User: A phenylalanine on a helix of cysteine hydrolase, from Pseudomonadota, lies against both helices of my 68-residue minibinder. What surrounds it?

Target: MITLHGKTVRQTLEEVLVPESIALVAIDIQNDFFEAEGVFAQAGRDMSLAQAHLPNMRRFIAEWQSMDLLTVFVRQITLPDGRGDSPAWLRLKVRDGKSPSYTLEGSWGARFCDGIEPREKDPIIEKLRPDAFLGTSLDMILKANGIDSVVLIGANTEGCVESSVRSCAHHDYYTVVAEDAVASSNVQFHAASLVFMKNRFLVAPSTRILDTLKANLEQ

Starting binder: GGGSGDEDEAEKAEARKDIKILEEFAAILEKEIAENTDPDNSGSNKWMKIARVAEAKDVIARLERRLQ

In silico complex, binder last:
Amino acid sequence: MITLHGKTVRQTLEEVLVPESIALVAIDIQNDFFEAEGVFAQAGRDMSLAQAHLPNMRRFIAEWQSMDLLTVFVRQITLPDGRGDSPAWLRLKVRDGKSPSYTLEGSWGARFCDGIEPREKDPIIEKLRPDAFLGTSLDMILKANGIDSVVLIGANTEGCVESSVRSCAHHDYYTVVAEDAVASSNVQFHAASLVFMKNRFLVAPSTRILDTLKANLEQ
Amino acid sequence: GGGSGDEDEAEKAEARKDIKILEEFAAILEKEIAENTDPDNSGSNKWMKIARVAEAKDVIARLERRLQ
Repeated sequence: MITLHGKTVRQTLEEVLVPESIALVAIDIQNDFFEAEGVFAQAGRDMSLAQAHLPNMRRFIAEWQSMDLLTVFVRQITLPDGRGDSPAWLRLKVRDGKSPSYTLEGSWGARFCDGIEPREKDPIIEKLRPDAFLGTSLDMILKANGIDSVVLIGANTEGCVESSVRSCAHHDYYTVVAEDAVASSNVQFHAASLVFMKNRFLVAPSTRILDTLKANLEQ
Repeated sequence: GGGSGDEDEAEKAEARKDIKILEEFAAILEKEIAENTDPDNSGSNKWMKIARVAEAKDVIARLERRLQ
């Protein structure tokens, strides 16, 4: 820890992982992005990393919940008939004159993957953009619970996760990424995104994060 | 001491690995820029890819200084 402008500034992973004021935010762990029958897989995307990391995401969430720490689940939703998509957003999404149809509201593809289990008290946030904070109640929920540190997991690493990580930091949270609990259909972009985030934020293995939190809870 | 030397070499090894990751990433994007393609359907236009390549090169340069 250091003091700058009369404010205490946490510097290390161990200093940031304070059980009394930390939350998990799980981004877009949904069937269309992970499962063999989902839209990403049916479009021929490489699902090997997502499938390899999904068990670790399940375990990380379950362990977080067992510590009775705030656990927020975020999912991306596409509204029917493009009702949630501006022309500017569609310009970024269009391929061959068509908008991708993943995570359609009410579809199996929009549901959380099997084993991703919000408890009754766990907040669920639906978002229409990659940034989990933009136009959602996420910041309000985190602030209402006295949160000053956030751990992010989910998919895609270089997409919704990285966008949400940067926005999280811009909302004045200490921001942590569990490096083996993020995934993508592009292994090279996934790896690069982790390097970009490591340059500015705390990035650590899930086991180190959990072990540190458990040690801090026992004190 | 040996602990300090081992940690320094581990940090340099990590930096070399990260440089290689970013070089491969930049090469992929540079090809997509040159061909005006987006094979992963990322939603990124050419100018966004140019900006990401520039960011990658900046981080590479920073990591290279740490190896000196």

Reply: That is target F196, which forms a hydrophobic patch with F189, A192 and V195. The binder covers it with I21, L22, F25, I28 and L29 from helix 1, and R52, E55, A56 and V59 from helix 2. Salt bridges join binder E14 and D18 to target K198, binder R52 to target E162, and binder E55 to target R166. All structures and outcomes here are predictions, so real binding may differ.

User: Take the best design so far as the reference. How does the trial of S42Q with R62Q change binding?

Reply: It boosts predicted binding, and both substitutions enter the reference. In the binder's loop, S42 only grazes target R95, whereas Q42 makes a backbone hydrogen bond with target R91. On helix 2, Q62 gives up the arginine's hydrogen bond to target N199. The loop's gain may outweigh that loss, but neither change is isolated.

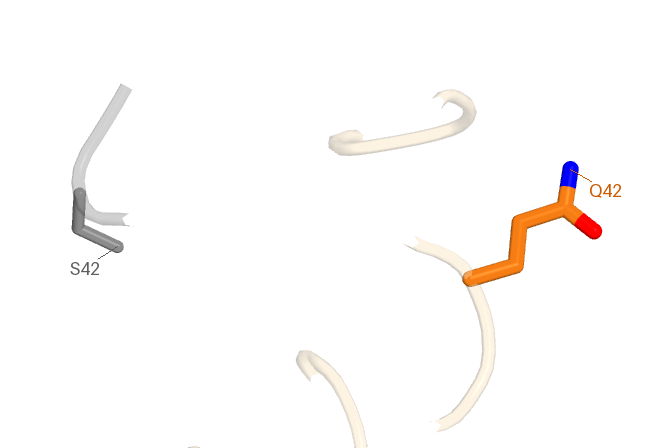
S42Q, with the old binder laid onto the new pose, the old side chain gray and the new orange; target residues, otherwise blue, are too distant to appear. Dashes in these pictures mark polar contacts in a single prediction; only those that persist from model to model count as bonds in the text.

User: I only have budget for variants that improve binding. Does I21Y with E55Y qualify?

Reply: It doesn't; predicted binding drops sharply. Binder I21 rests on target A191, A192 and V195, while binder E55 pairs with target R166. The variant cannot be placed reliably, so crowding and a lost charge pair are only plausible causes.

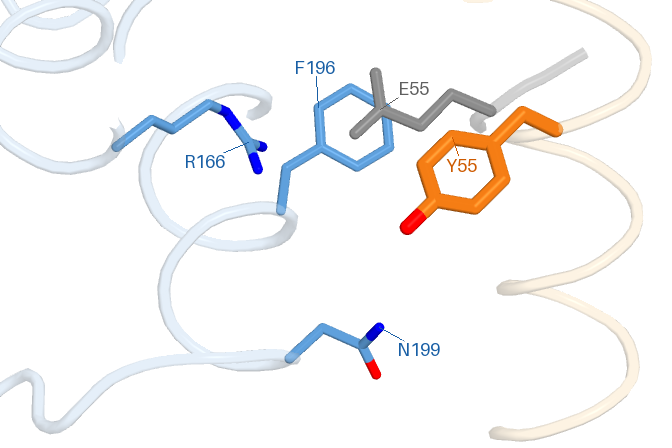
E55Y beside target R166, F196 and N199.

User: Tell me whether M48F with E55W affects binding.

Reply: It seems to: modelled binding weakens. On helix 2, M48 brushes target L92, and F48 finds no lasting partner. Binder W55 still lies against target F196 but cannot form the salt bridge to R166. Binder R52 also loses its bridge to target E162, and binder Q42 its backbone hydrogen bond, suggesting a wider disturbance.

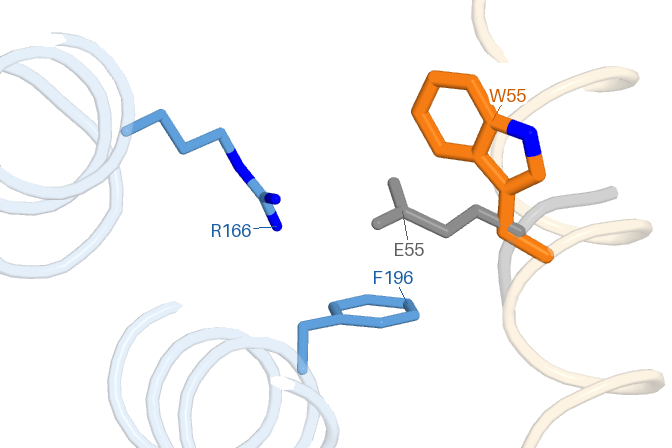
E55W beside target R166 and F196.

User: Briefly, what do N41K and V59N do to binding?

Reply: They erode it in the prediction. Binder N41, in the loop, hardly reaches target R91, but binder V59 sits against target F196 and N199. A polar asparagine may suit that aromatic neighbour poorly, though there is no dependable pose, and the lysine could contribute.

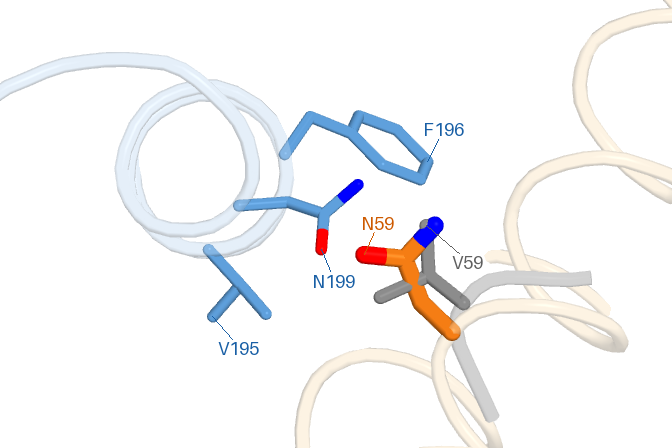
V59N beside target V195, F196 and N199.

User: Does F25M earn a place in my budget?

Reply: It doesn't; predicted binding is about flat, so the reference keeps F25. Methionine reaches the same target residues, F189, A192 and F196, although binder Q42 loses its backbone hydrogen bond. A flexible hydrophobic chain can apparently stand in for the ring.

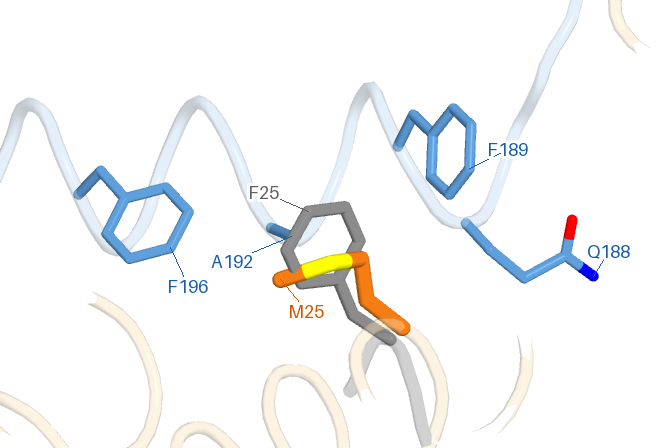
F25M beside target Q188, F189, A192 and F196.

User: Does D40S affect how the binder binds?

Reply: It seems to: predicted binding improves, and S40 joins the reference. Binder D40 has no stable target contact by this stage, whereas serine settles against target F189. Binder Q42 trades its bond to target R91 for contact with F189, and binder D38 gains a salt bridge to target R95. Removing a charge may let the loop approach the aromatic ring.

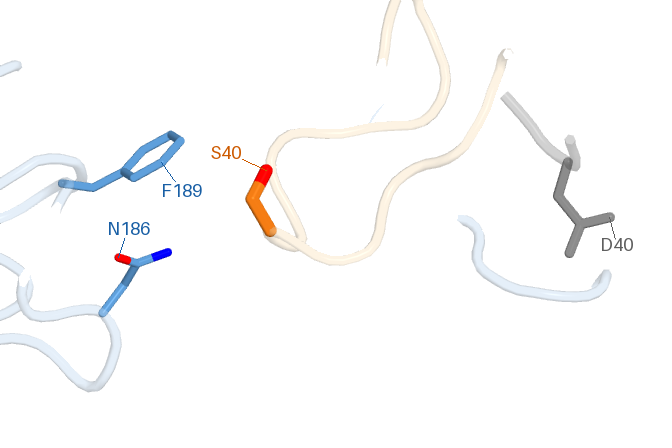
D40S near target N186 and F189, with the old binder laid onto the new pose.

User: Explain how D38N with G43M changes binding.

Reply: It leaves computed binding about as is, and neither substitution is kept. In the loop, N38 reduces the salt bridge with target R95 to a glancing contact. Binder G43 skims that same arginine, while M43 finds no consistent partner. The contacts don't explain why losing the bridge costs so little.

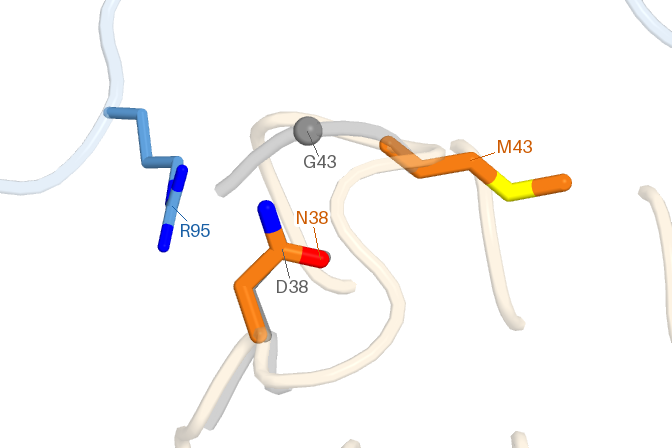
D38N and G43M near target R95.

User: Is N45E with R52M worth paying for?

Reply: No; expected binding falls steeply, with no trustworthy pose. Loop residue N45 only brushes target R91. Binder R52, despite the nearby positive charge of target R166, bridges to target E162 and leans on F196. Methionine cannot supply that bridge, a likely cause that this trial doesn't isolate.

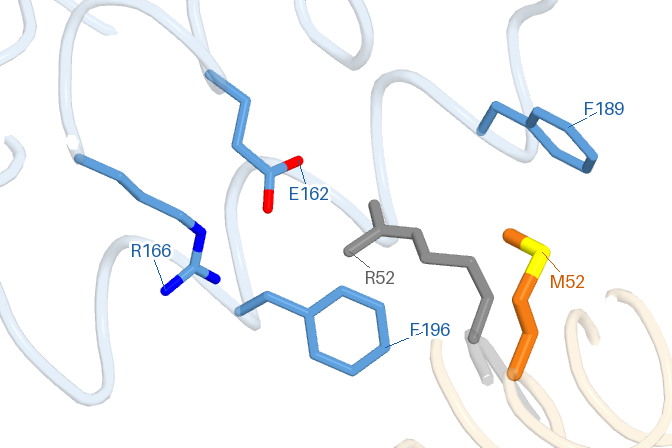
R52M beside target E162, R166, F189 and F196.

User: Tell me whether R52Y with A56L makes a difference.

Reply: It seems to: predicted binding weakens greatly. Both original binder residues touch target F196, and the variant's placement is uncertain. Tyrosine lacks the charge to pair with target E162, and leucine may be too large for the alanine's space.

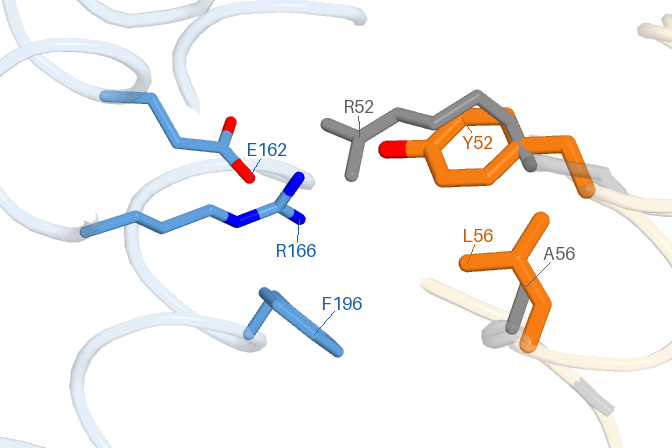
R52Y and A56L beside target E162, R166 and F196.

User: How do D18N and L29F change binding?

Reply: They erode modelled binding. On helix 1, N18 stays against target V195 but loses the salt bridge to K198, while F29 meets target F189 as leucine does. The missing charge is the visible suspect, though the added bulk may matter too.

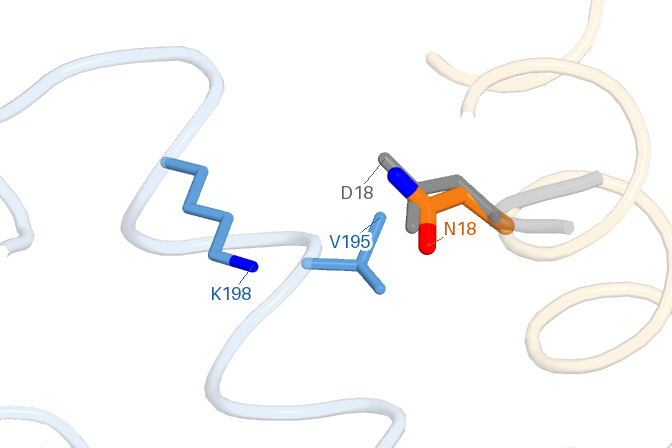
D18N beside target V195 and K198.

User: Does S44M with W47E qualify for my budget?

Reply: It qualifies; predicted binding goes up, and the reference takes both. Loop position 44 goes from no regular contact to a light touch on target F189. Position 47, on helix 2, engages the target steadily in neither form, so the contacts leave this gain largely unexplained.

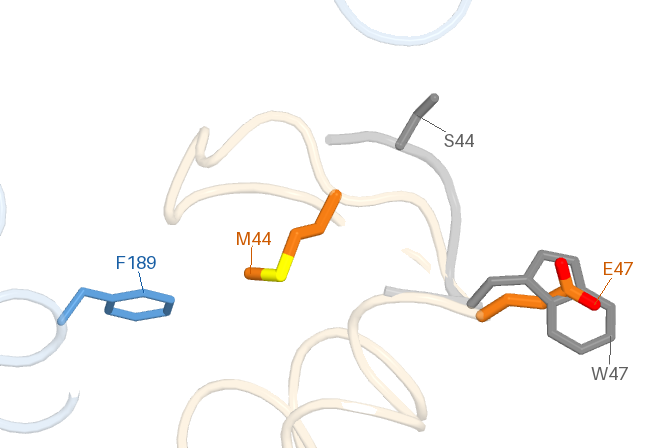
S44M and W47E with target F189, the old binder laid onto the new pose.

User: Does E55N alone have any effect?

Reply: It seems to: computed binding is far weaker. Binder N55 loses the salt bridge to target R166 and most of its contact with F196. Binder R52 also parts from target E162, and binder I28 from target F189. Together with the tyrosine and tryptophan trials, this suggests that glutamate's charge helps seat the binder.

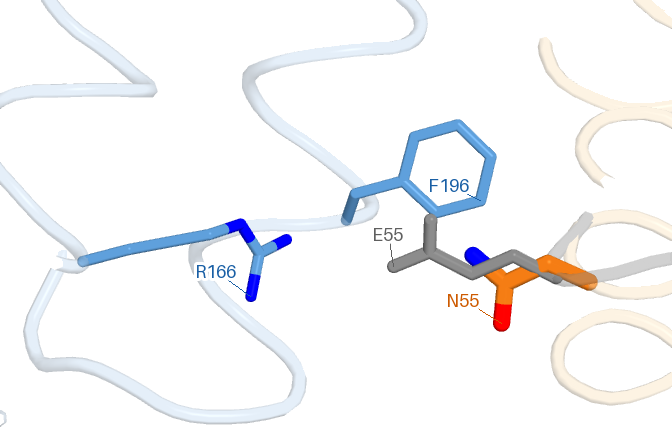
E55N beside target R166 and F196.

User: What happens to binding with F25W and N41T?

Reply: It erodes badly in the prediction. Binder W25 retains contact with target F189, A192 and F196. In the loop, T41 loses the asparagine's hydrogen bond to target R95, and binder S40 comes off target F189. The larger ring may displace the loop, or threonine may be responsible.

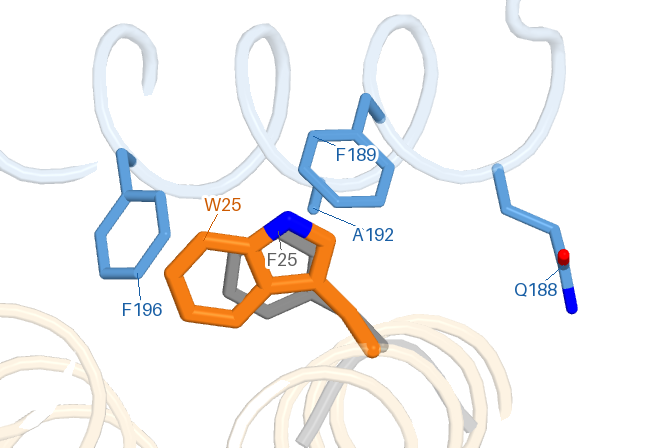
F25W beside target Q188, F189, A192 and F196.

User: Should I spend anything on L22Y?

Reply: No; predicted binding goes far down. Binder L22 nestles among target A192, V195 and F196. No reliable pose emerges with tyrosine, whose longer, polar-tipped side chain probably doesn't fit this hydrophobic spot.

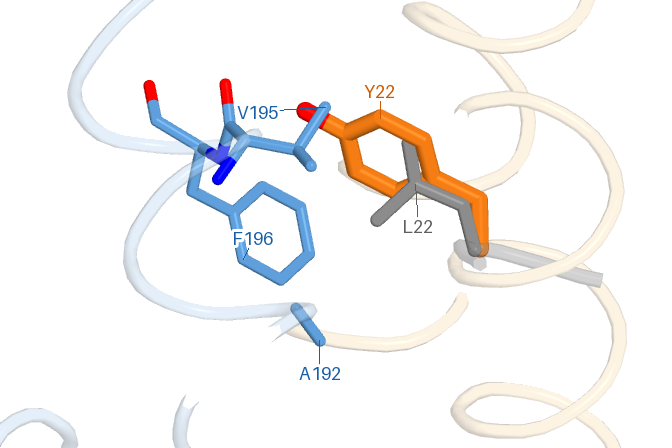
L22Y beside target A192, V195 and F196.

User: Tell me whether G43M with N45T affects binding.

Reply: It seems to: predicted binding improves, and both are kept. Binder G43 now just grazes target L92, whereas M43 lies against target W89, L92 and K93. Binder T45, like N45, only skims target R91 and L92. The added nonpolar contact may help, but G43M brings no gain alongside D38N, so any benefit appears to depend on the surrounding loop.

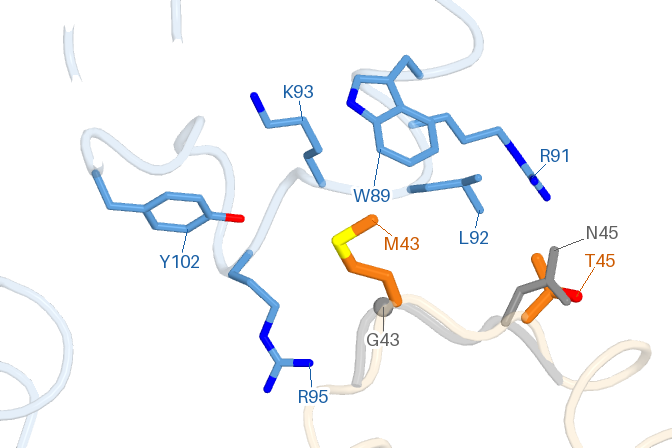
G43M and N45T near target W89, R91, L92, K93, R95 and Y102.

User: Which design is best overall?

Reply: The one carrying D40S, S42Q, G43M, S44M, N45T, W47E and R62Q: GGGSGDEDEAEKAEARKDIKILEEFAAILEKEIAENTDPSNQMMTKEMKIARVAEAKDVIAQLERRLQ

It is predicted to bind far better than the start, with a confidently modelled interface.

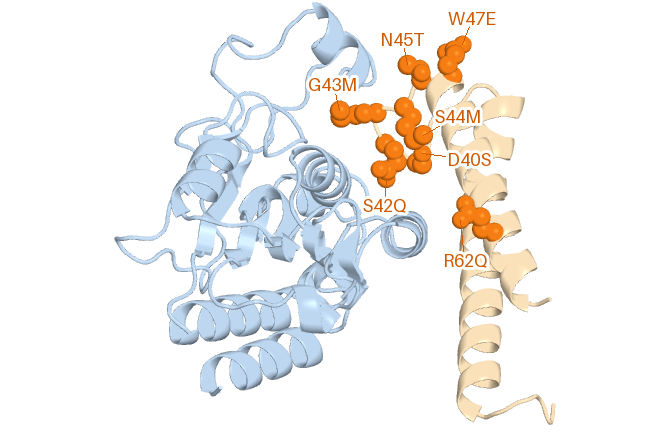
The final complex, with the target pale blue, the binder pale orange and side chains that differ from the start as orange spheres.

User: What does this target want from a binder?

Reply: The predictions favor closely fitting hydrophobic side chains over target F189, A192, V195 and F196, supplied by binder I21, L22, F25, I28, L29, A56 and V59, with methionine tolerated at 25. Around them, they favor complementary charges: binder E55 for target R166, binder R52 for target E162, and binder E14 and D18 for target K198.

In the favored loop, a small, neutral S40 meets target F189, binder D38 and N41 make polar contacts with target R95, binder Q42 hydrogen-bonds to target E158, and the nonpolar binder M43 covers target W89, L92 and K93.

The predictions argue most directly against tyrosine at binder position 22 and losing the glutamate at 55. Paired substitutions also caution against extra bulk at 21, 25, 29 or 56, a polar residue at 59, and removing the charge at 18 or 52.